# Side-chain preferences in a minibinder against Hus5

The target was the eukaryotic protein Hus5.

Target sequence: MEFTEDYPSKPPKCKFAQVHGKPLFHPNVYPSGTVCLSILNEDEDWKPAITIRQILLGIQDLLDNPNAASPAQEEPYRLFSTDKTEYLRRVKKQVSEVAGGAQTG

Starting minibinder sequence: SIKEEVRREAEEKYEKSREKFNKALEEVEKIGGKDKKKLSKALDEALNLLIVMLYYRTVLKELQ

Predicted starting complex, target first:
Amino acid sequence: MEFTEDYPSKPPKCKFAQVHGKPLFHPNVYPSGTVCLSILNEDEDWKPAITIRQILLGIQDLLDNPNAASPAQEEPYRLFSTDKTEYLRRVKKQVSEVAGGAQTG
Amino acid sequence: SIKEEVRREAEEKYEKSREKFNKALEEVEKIGGKDKKKLSKALDEALNLLIVMLYYRTVLKELQ
């Protein structure tokens, strides 16, 4: 999560770190790793009073409940919509890489 | 039943990761804007824990 000089007037840029050059596998995360969430968008619901806790809880909810109205990565969105079993397999594989620490191999 | 054992283990791991996430939140709030490098590290930890929680939450949803 990156705090710019314009924070809190503008939202922080929330990016998931890439693992092995791959963005986080999620329908609402852009290929850059940037989280697509309305409270993180200055043109939508961002307010300077929003706390980091509220941001993290908002991201938690987004991860648990993908937003079909805001697809940011086509492949995760497609799998979430059409092949839930493969979607979950990809999520589990990704978590193993993250939870196992910062392995580069 | 095997499914009940998997669910119980996933619940325990979910709760453990949730507790770690709550501690990471407390650390983020304690740091505030004092040290951007320390804050960034604490935020990365919190985000990683959200991913772990997503895994176990997803497993639990499938085993309902």
């Amino acid at each position: 999560m990156e705090f710019t000089e314009d924070y809190p007037s503008k939202p922080p840029k929330c990016k998931f770190a890439q693992v092995h050059g791959k963005p986080l596998f999620h329908p609402n995360v852009y290929p850059s790793g940037t989280v697509c969430l309305s409270i993180l968008n200055e043109d939508e619901d961002w307010k300077p009073a929003i706390t980091i806790r509220q941001i993290l809880l908002g991201i938690q909810d987004l991860l648990d409940n993908p937003n079909a109205a805001s697809p940011a990565q086509e492949e995760p969105y497609r799998l979430f919509s059409t092949d839930k079993t493969e979607y979950l397999r990809r999520v589990k594989k990704q978590v193993s890489e993250v939870a196992g620490g910062a392995q580069t191999g | 039943s095997i499914k009940e054992e998997v669910r119980r283990e996933a619940e325990e791991k979910y709760e453990k990761s949730r507790e770690k996430f709550n501690k990471a939140l407390e650390e983020v709030e304690k740091i505030g804007g004092k040290d951007k490098k320390k804050l960034s590290k604490a935020l990365d930890e919190a985000l990683n824990l959200l991913i772990v929680m997503l895994y176990y939450r997803t497993v639990l949803k499938e085993l309902q």

All structures and binding effects described here were predicted rather than measured, and experiments might show otherwise.

## The central hydrophobic surface and its margins

The first trial mutated binder Leu47 to Val and Leu50 to Tyr, and the modelled interface deteriorated sharply. Both leucines, on the binder's second helix, had rested against target Ile59, with Leu47 also reaching Phe16 and Leu56, and Leu50 reaching Gln60. The mutant could not be placed reliably on the target, so neither a shortfall from valine nor crowding from tyrosine could be established.

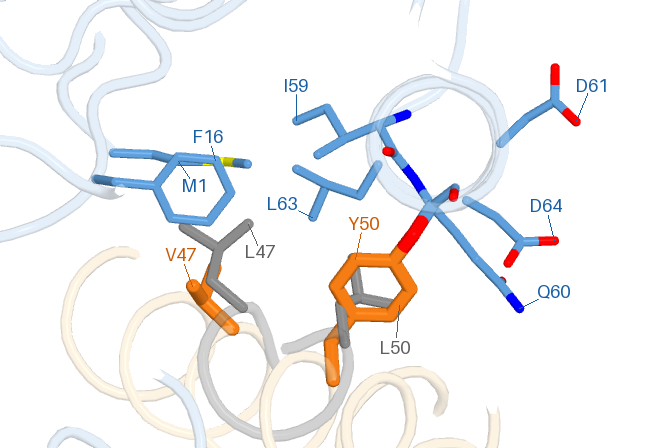
Binder Leu47 to Val and Leu50 to Tyr near target Phe16, Ile59 and Gln60, with old side chains gray, new ones orange and target residues blue. Only one of the repeated predictions is pictured each time, with dashes for its possible hydrogen bonds; the description keeps to bonds found in a majority of the models.

Mutating binder Leu25 to Met and Thr58 to Asp was predicted to be deleterious. Met25, on the first helix, kept leucine's contacts with target Arg53 and Leu56. Asp58, however, gave up threonine's packing against target Leu88 and brought a negative charge close to target Asp64. Repulsion was a plausible cause, although it was not tested separately.

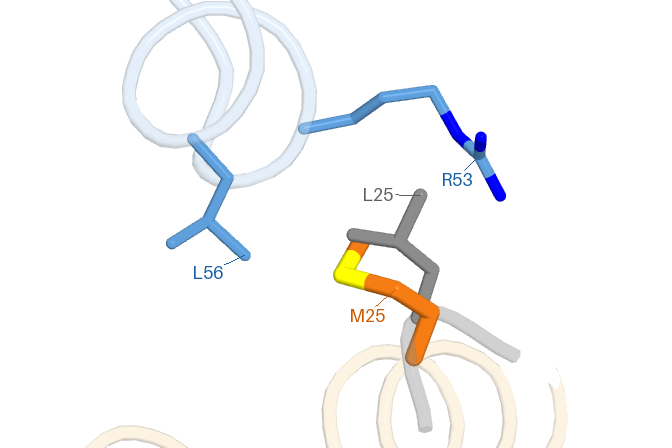
Binder Leu25 to Met beside target Arg53 and Leu56.

The combination of binder Lys36 to Ile and Arg57 to Lys was predicted to be neutral. Neither residue at position 36 touched the target consistently. Lys57 retained arginine's packing against target Asp64 and added a salt bridge, which may have been worth little at a site accessible to water. The starting design remained the baseline.

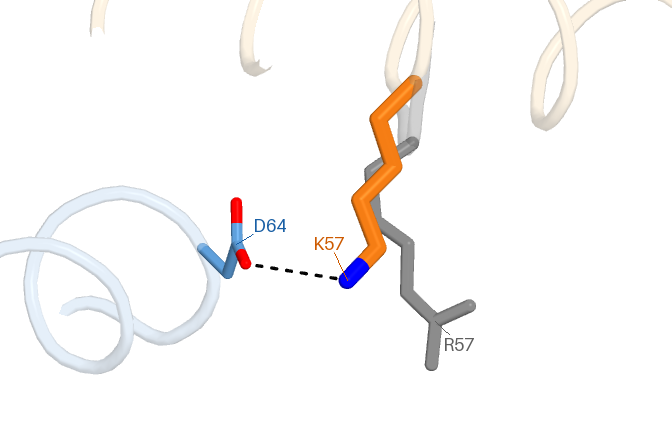
Binder Arg57 to Lys beside target Asp64.

With binder Ile51 mutated to Leu, the modelled interface was rated about the same, and the mutation was not kept. Isoleucine had spanned target Phe16, Leu24, Val95 and Val98, whereas leucine lost the valines. Hydrophobic contact with Phe16 and Leu24 was apparently sufficient.

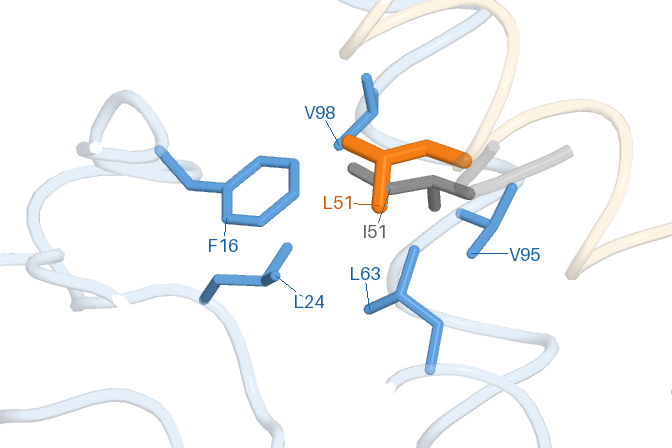
Binder Ile51 to Leu among target Phe16, Leu24, Val95 and Val98.

Binder Asn48 to Val with Leu50 to Pro gave a design expected to be a weaker binder. Val48 touched target Val98 as asparagine had, but Pro50 lost target Ile59 and kept only Gln60. Proline is compact and cannot donate a helical backbone hydrogen bond, making it the likelier source of the decline.

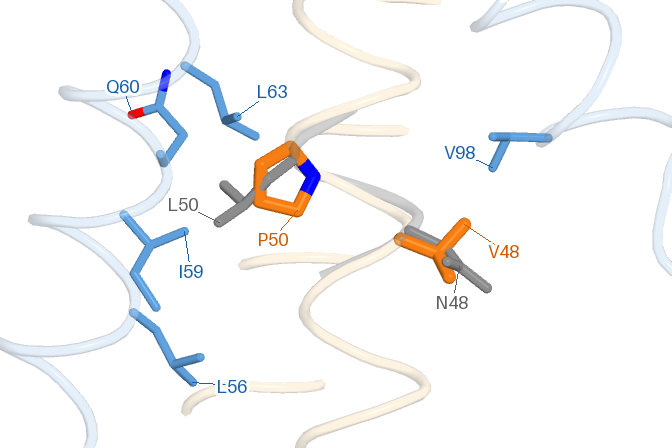
Binder Asn48 to Val and Leu50 to Pro near target Ile59, Gln60 and Val98.

When binder Glu26 was mutated to Asp and Leu47 to Met, the modelled interface improved, and this design became the baseline. Asp26 formed a salt bridge with target Arg53, where glutamate had made no lasting contact. Met47 preserved leucine's packing against target Phe16, Leu56 and Ile59, and its flexible chain may have fitted them more comfortably. The trial did not separate these contributions.

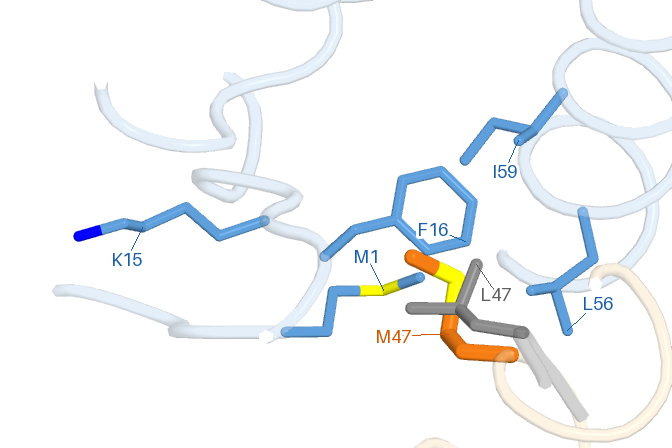
Binder Leu47 to Met near target Phe16, Leu56 and Ile59.

## The target's N-terminal loop and the flanking helices

Binder Leu25 to Phe was predicted to be deleterious. Leucine had lain against target Arg53, Leu56 and Leu57, and the ring exchanged Leu57 for Ile52. Nearby, binder Asp26 and Glu29 lost their contacts with target Arg53, and binder Val28 lost target Ile52. The bulkier residue seemed to disturb its neighbours, a cost that new contacts with target Met1 and Phe3 did not offset.

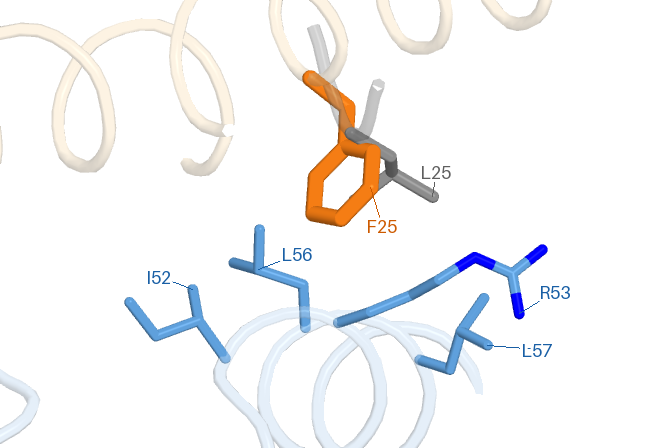
Binder Leu25 to Phe among target Ile52, Arg53, Leu56 and Leu57.

Binder Lys36 to Leu with Leu43 to Ala produced a design expected to be a stronger binder, which became the baseline. Leu36 packed against target Phe3 and Tyr7, which lysine had not engaged. Ala43 kept target Met1 but gave up Phe3, while binder Leu39 and Ser40 gained contact with that ring and Ser40 hydrogen-bonded to the Met1 backbone. Since Ile36 had made no steady contact while Leu43 was present, alanine may have made room for the target's N-terminal loop, although the differing shapes of isoleucine and leucine could also have mattered.

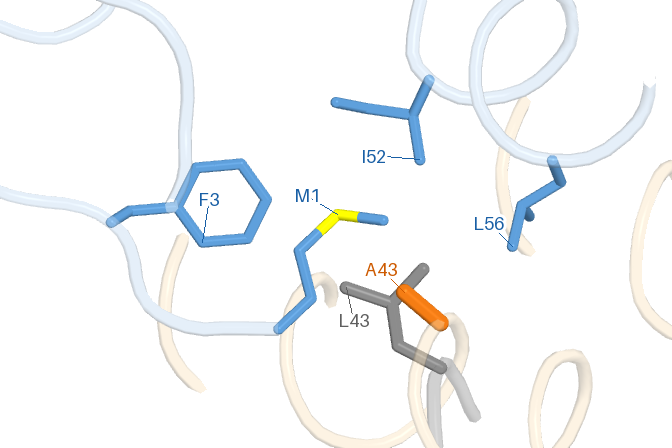
Binder Leu43 to Ala near target Met1, Phe3, Ile52 and Leu56.

The modelled interface deteriorated when binder Tyr55 was mutated to Ile. Tyrosine had covered Lys92, Val95 and Ser96 along a target helix, whereas isoleucine reached only Val95, which binder Ile51 ceased to touch. The breadth of the aromatic ring appeared to matter more than hydrophobicity alone.

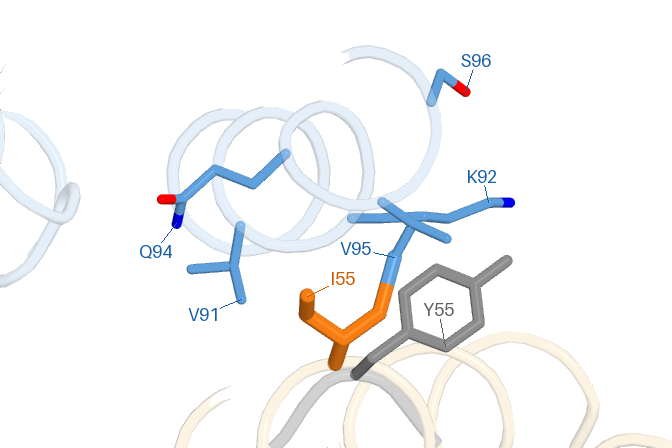
Binder Tyr55 to Ile beside target Lys92, Val95 and Ser96.

Mutating binder Leu25 to Tyr and Ala43 back to Leu was predicted to be strongly deleterious. Tyr25 kept target Arg53 and Leu56 but lost Leu57. Leu43 extended beyond target Met1 to Phe3, Ile52 and Leu56, yet binder Ser40 lost Phe3 and binder Ala46 lost Leu56. Added bulk may have displaced better packing at either site, as phenylalanine had already suggested for position 25.

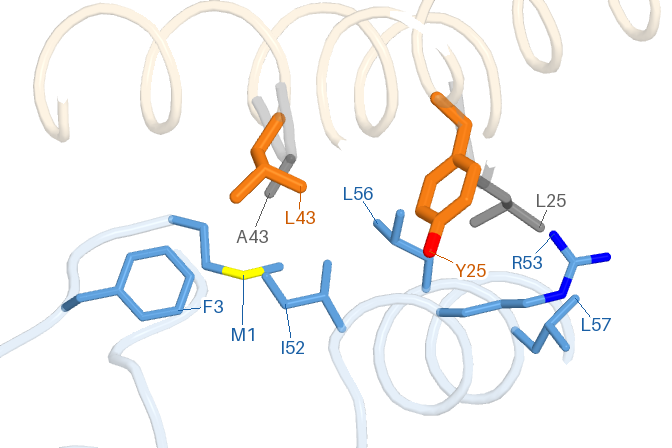
Binder Leu25 to Tyr and Ala43 to Leu near target Met1, Phe3, Arg53 and Leu56.

Binder Met47 to Ser, on its own, gave a design expected to be a much weaker binder. In this baseline, methionine packed against target Met1, Cys14 and Phe16, whereas serine merely grazed Phe16 and Leu56. The small polar side chain probably left a hydrophobic pocket unfilled.

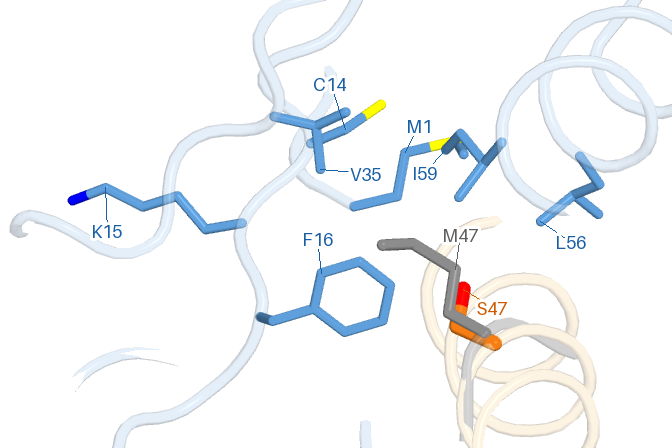
Binder Met47 to Ser near target Met1, Cys14, Phe16 and Leu56.

## The binder's C-terminal end and the polar rim

Binder Glu62 to Leu was predicted to be beneficial and was carried into the baseline. Glutamate had formed a salt bridge with target Lys92, whereas leucine packed against target Leu88, Arg89 and Lys92. Arginine and lysine have long nonpolar stems, and covering these together with Leu88 was apparently worth more than the charge pair.

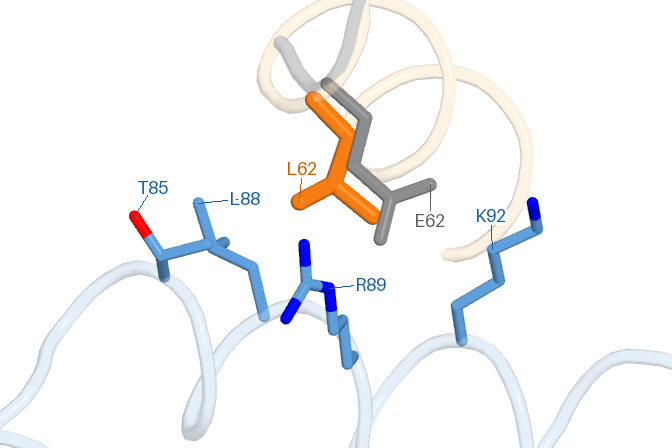
Binder Glu62 to Leu beside target Leu88, Arg89 and Lys92.

With binder Met53 mutated to His and Leu54 to Tyr, the modelled interface deteriorated markedly. His53 still touched target Gln60, and Tyr54 still touched target Leu63 and Val91, so the contacts did not explain the decline. A large ring bearing a hydroxyl may have fitted poorly in the space that leucine had occupied.

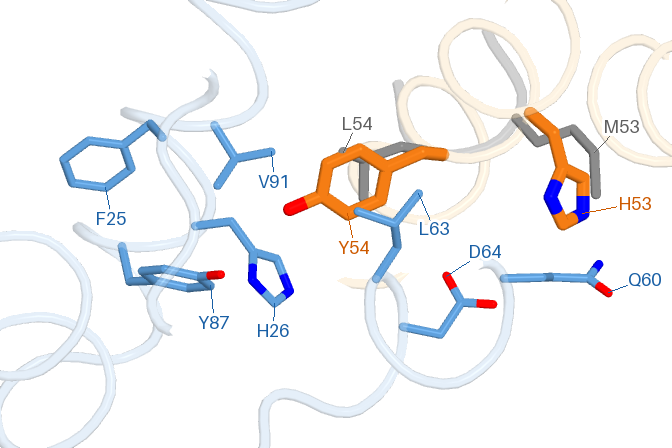
Binder Met53 to His and Leu54 to Tyr near target Gln60, Leu63 and Val91.

Binder Asp26 to Thr was predicted to be neutral and was not retained. By this stage aspartate only brushed target Arg53, and threonine made no persistent contact. The acid was thus dispensable in this baseline, hinting that Met47 had been the more durable part of their joint gain.

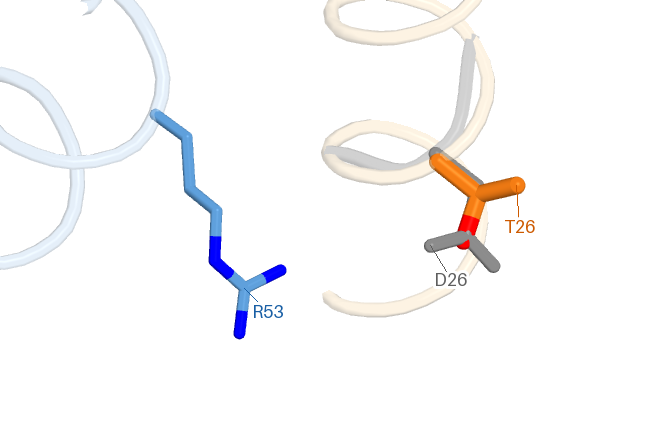
Binder Asp26 to Thr near target Arg53.

A weaker binder was expected from mutating binder Leu54 to Ala and Arg57 to Asn. Ala54 kept target Leu63 but no longer reached Val91, while Asn57, like arginine, made only glancing contact with target Asp64. Lost hydrophobic volume at position 54 was the more plausible explanation, although packing also shifted elsewhere.

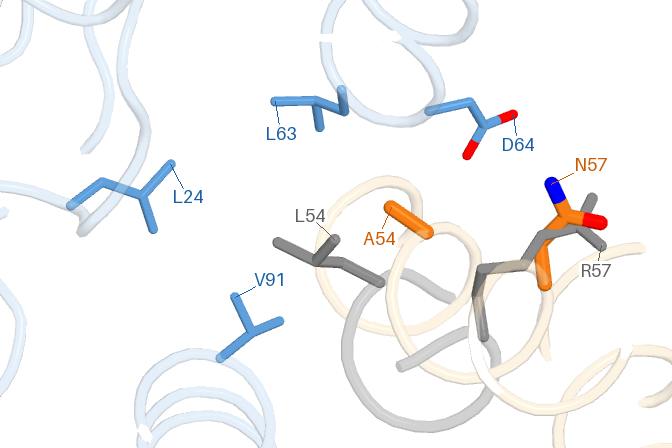
Binder Leu54 to Ala and Arg57 to Asn near target Leu63, Asp64 and Val91.

The pairing of binder Asp44 to Ile and Leu62 to Met was predicted to be deleterious. Aspartate had hydrogen-bonded to the backbone of target Met1, a residue that isoleucine scarcely touched. Met62 retained leucine's contacts with target Leu88, Arg89 and Lys92. The missing hydrogen bond was the more evident loss, but a cost from methionine could not be excluded.

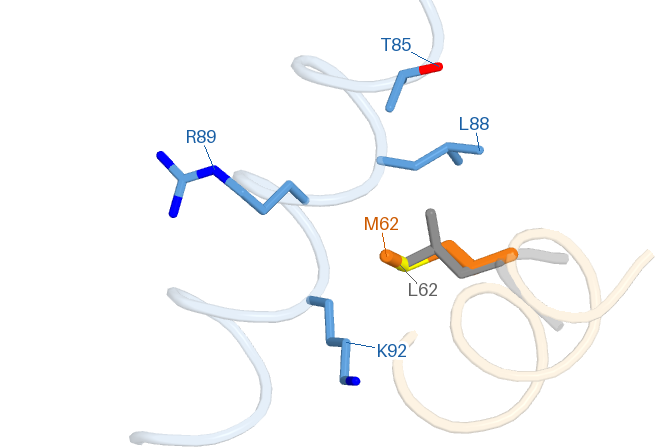
Binder Leu62 to Met beside target Leu88, Arg89 and Lys92.

After binder Leu54 was mutated to Ile and Arg57 to Lys, the modelled interface deteriorated severely. Ile54 kept target Leu63 but exchanged Val91 for Asp64, and binder Phe21, Leu25 and Ile51 each lost hydrophobic packing. Binder Lys57 and Lys61 gained salt bridges with target Asp64 without compensating. Because Lys57 had been tolerated earlier, suspicion fell on isoleucine, whose branch near the backbone may have altered how the helix sat.

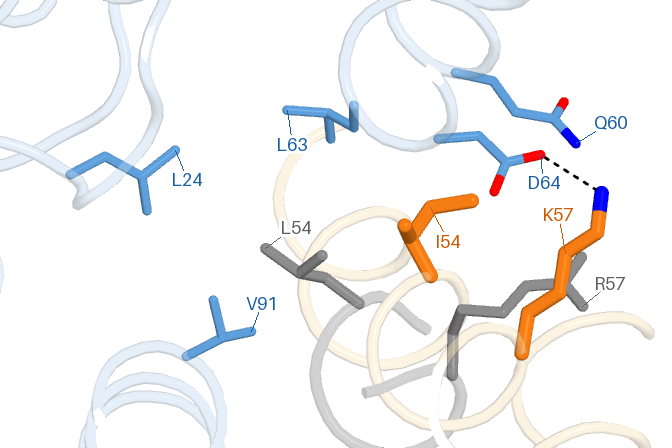
Binder Leu54 to Ile and Arg57 to Lys near target Leu63, Asp64 and Val91.

## The interface as a whole

The best design carried Glu26 to Asp, Lys36 to Leu, Leu43 to Ala, Leu47 to Met and Glu62 to Leu. It was expected to be a much stronger binder than the starting design, and its interface was modelled with confidence.

Final sequence: SIKEEVRREAEEKYEKSREKFNKALDEVEKIGGKDLKKLSKAADEAMNLLIVMLYYRTVLKLLQ

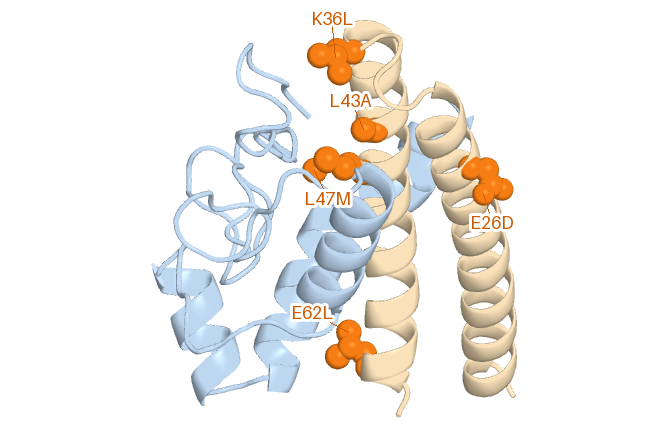
The final complex, with the target pale blue, the binder pale orange and side chains differing from the start as orange spheres.

The predictions favored a continuous nonpolar face along the binder's second helix. At its centre they favored methionine at position 47 against target Cys14 and Phe16, leucine at 50 against target Ile59, isoleucine or leucine at 51 against target Phe16 and Leu24, and leucine at 54 between target Leu63 and Val91. Further along, Tyr55 and Leu62 suited the target helix bearing Lys92. At the target's N-terminal loop, the models preferred binder Leu36 together with a small Ala43, with binder Ser40 and Asp44 hydrogen-bonding to the backbone. On the first helix, leucine at 25 suited target Arg53, Leu56 and Leu57.

The predictions disfavored aromatic bulk at binder position 25, a small polar residue at 47 and loss of the ring at 55. On the less direct evidence of paired mutations, they also disfavored proline or tyrosine at 50, replacement of Leu54 or Asp44, and an acid at 58 near target Asp64. Peripheral salt bridges appeared to count for little beside nonpolar side chains of the appropriate size and shape.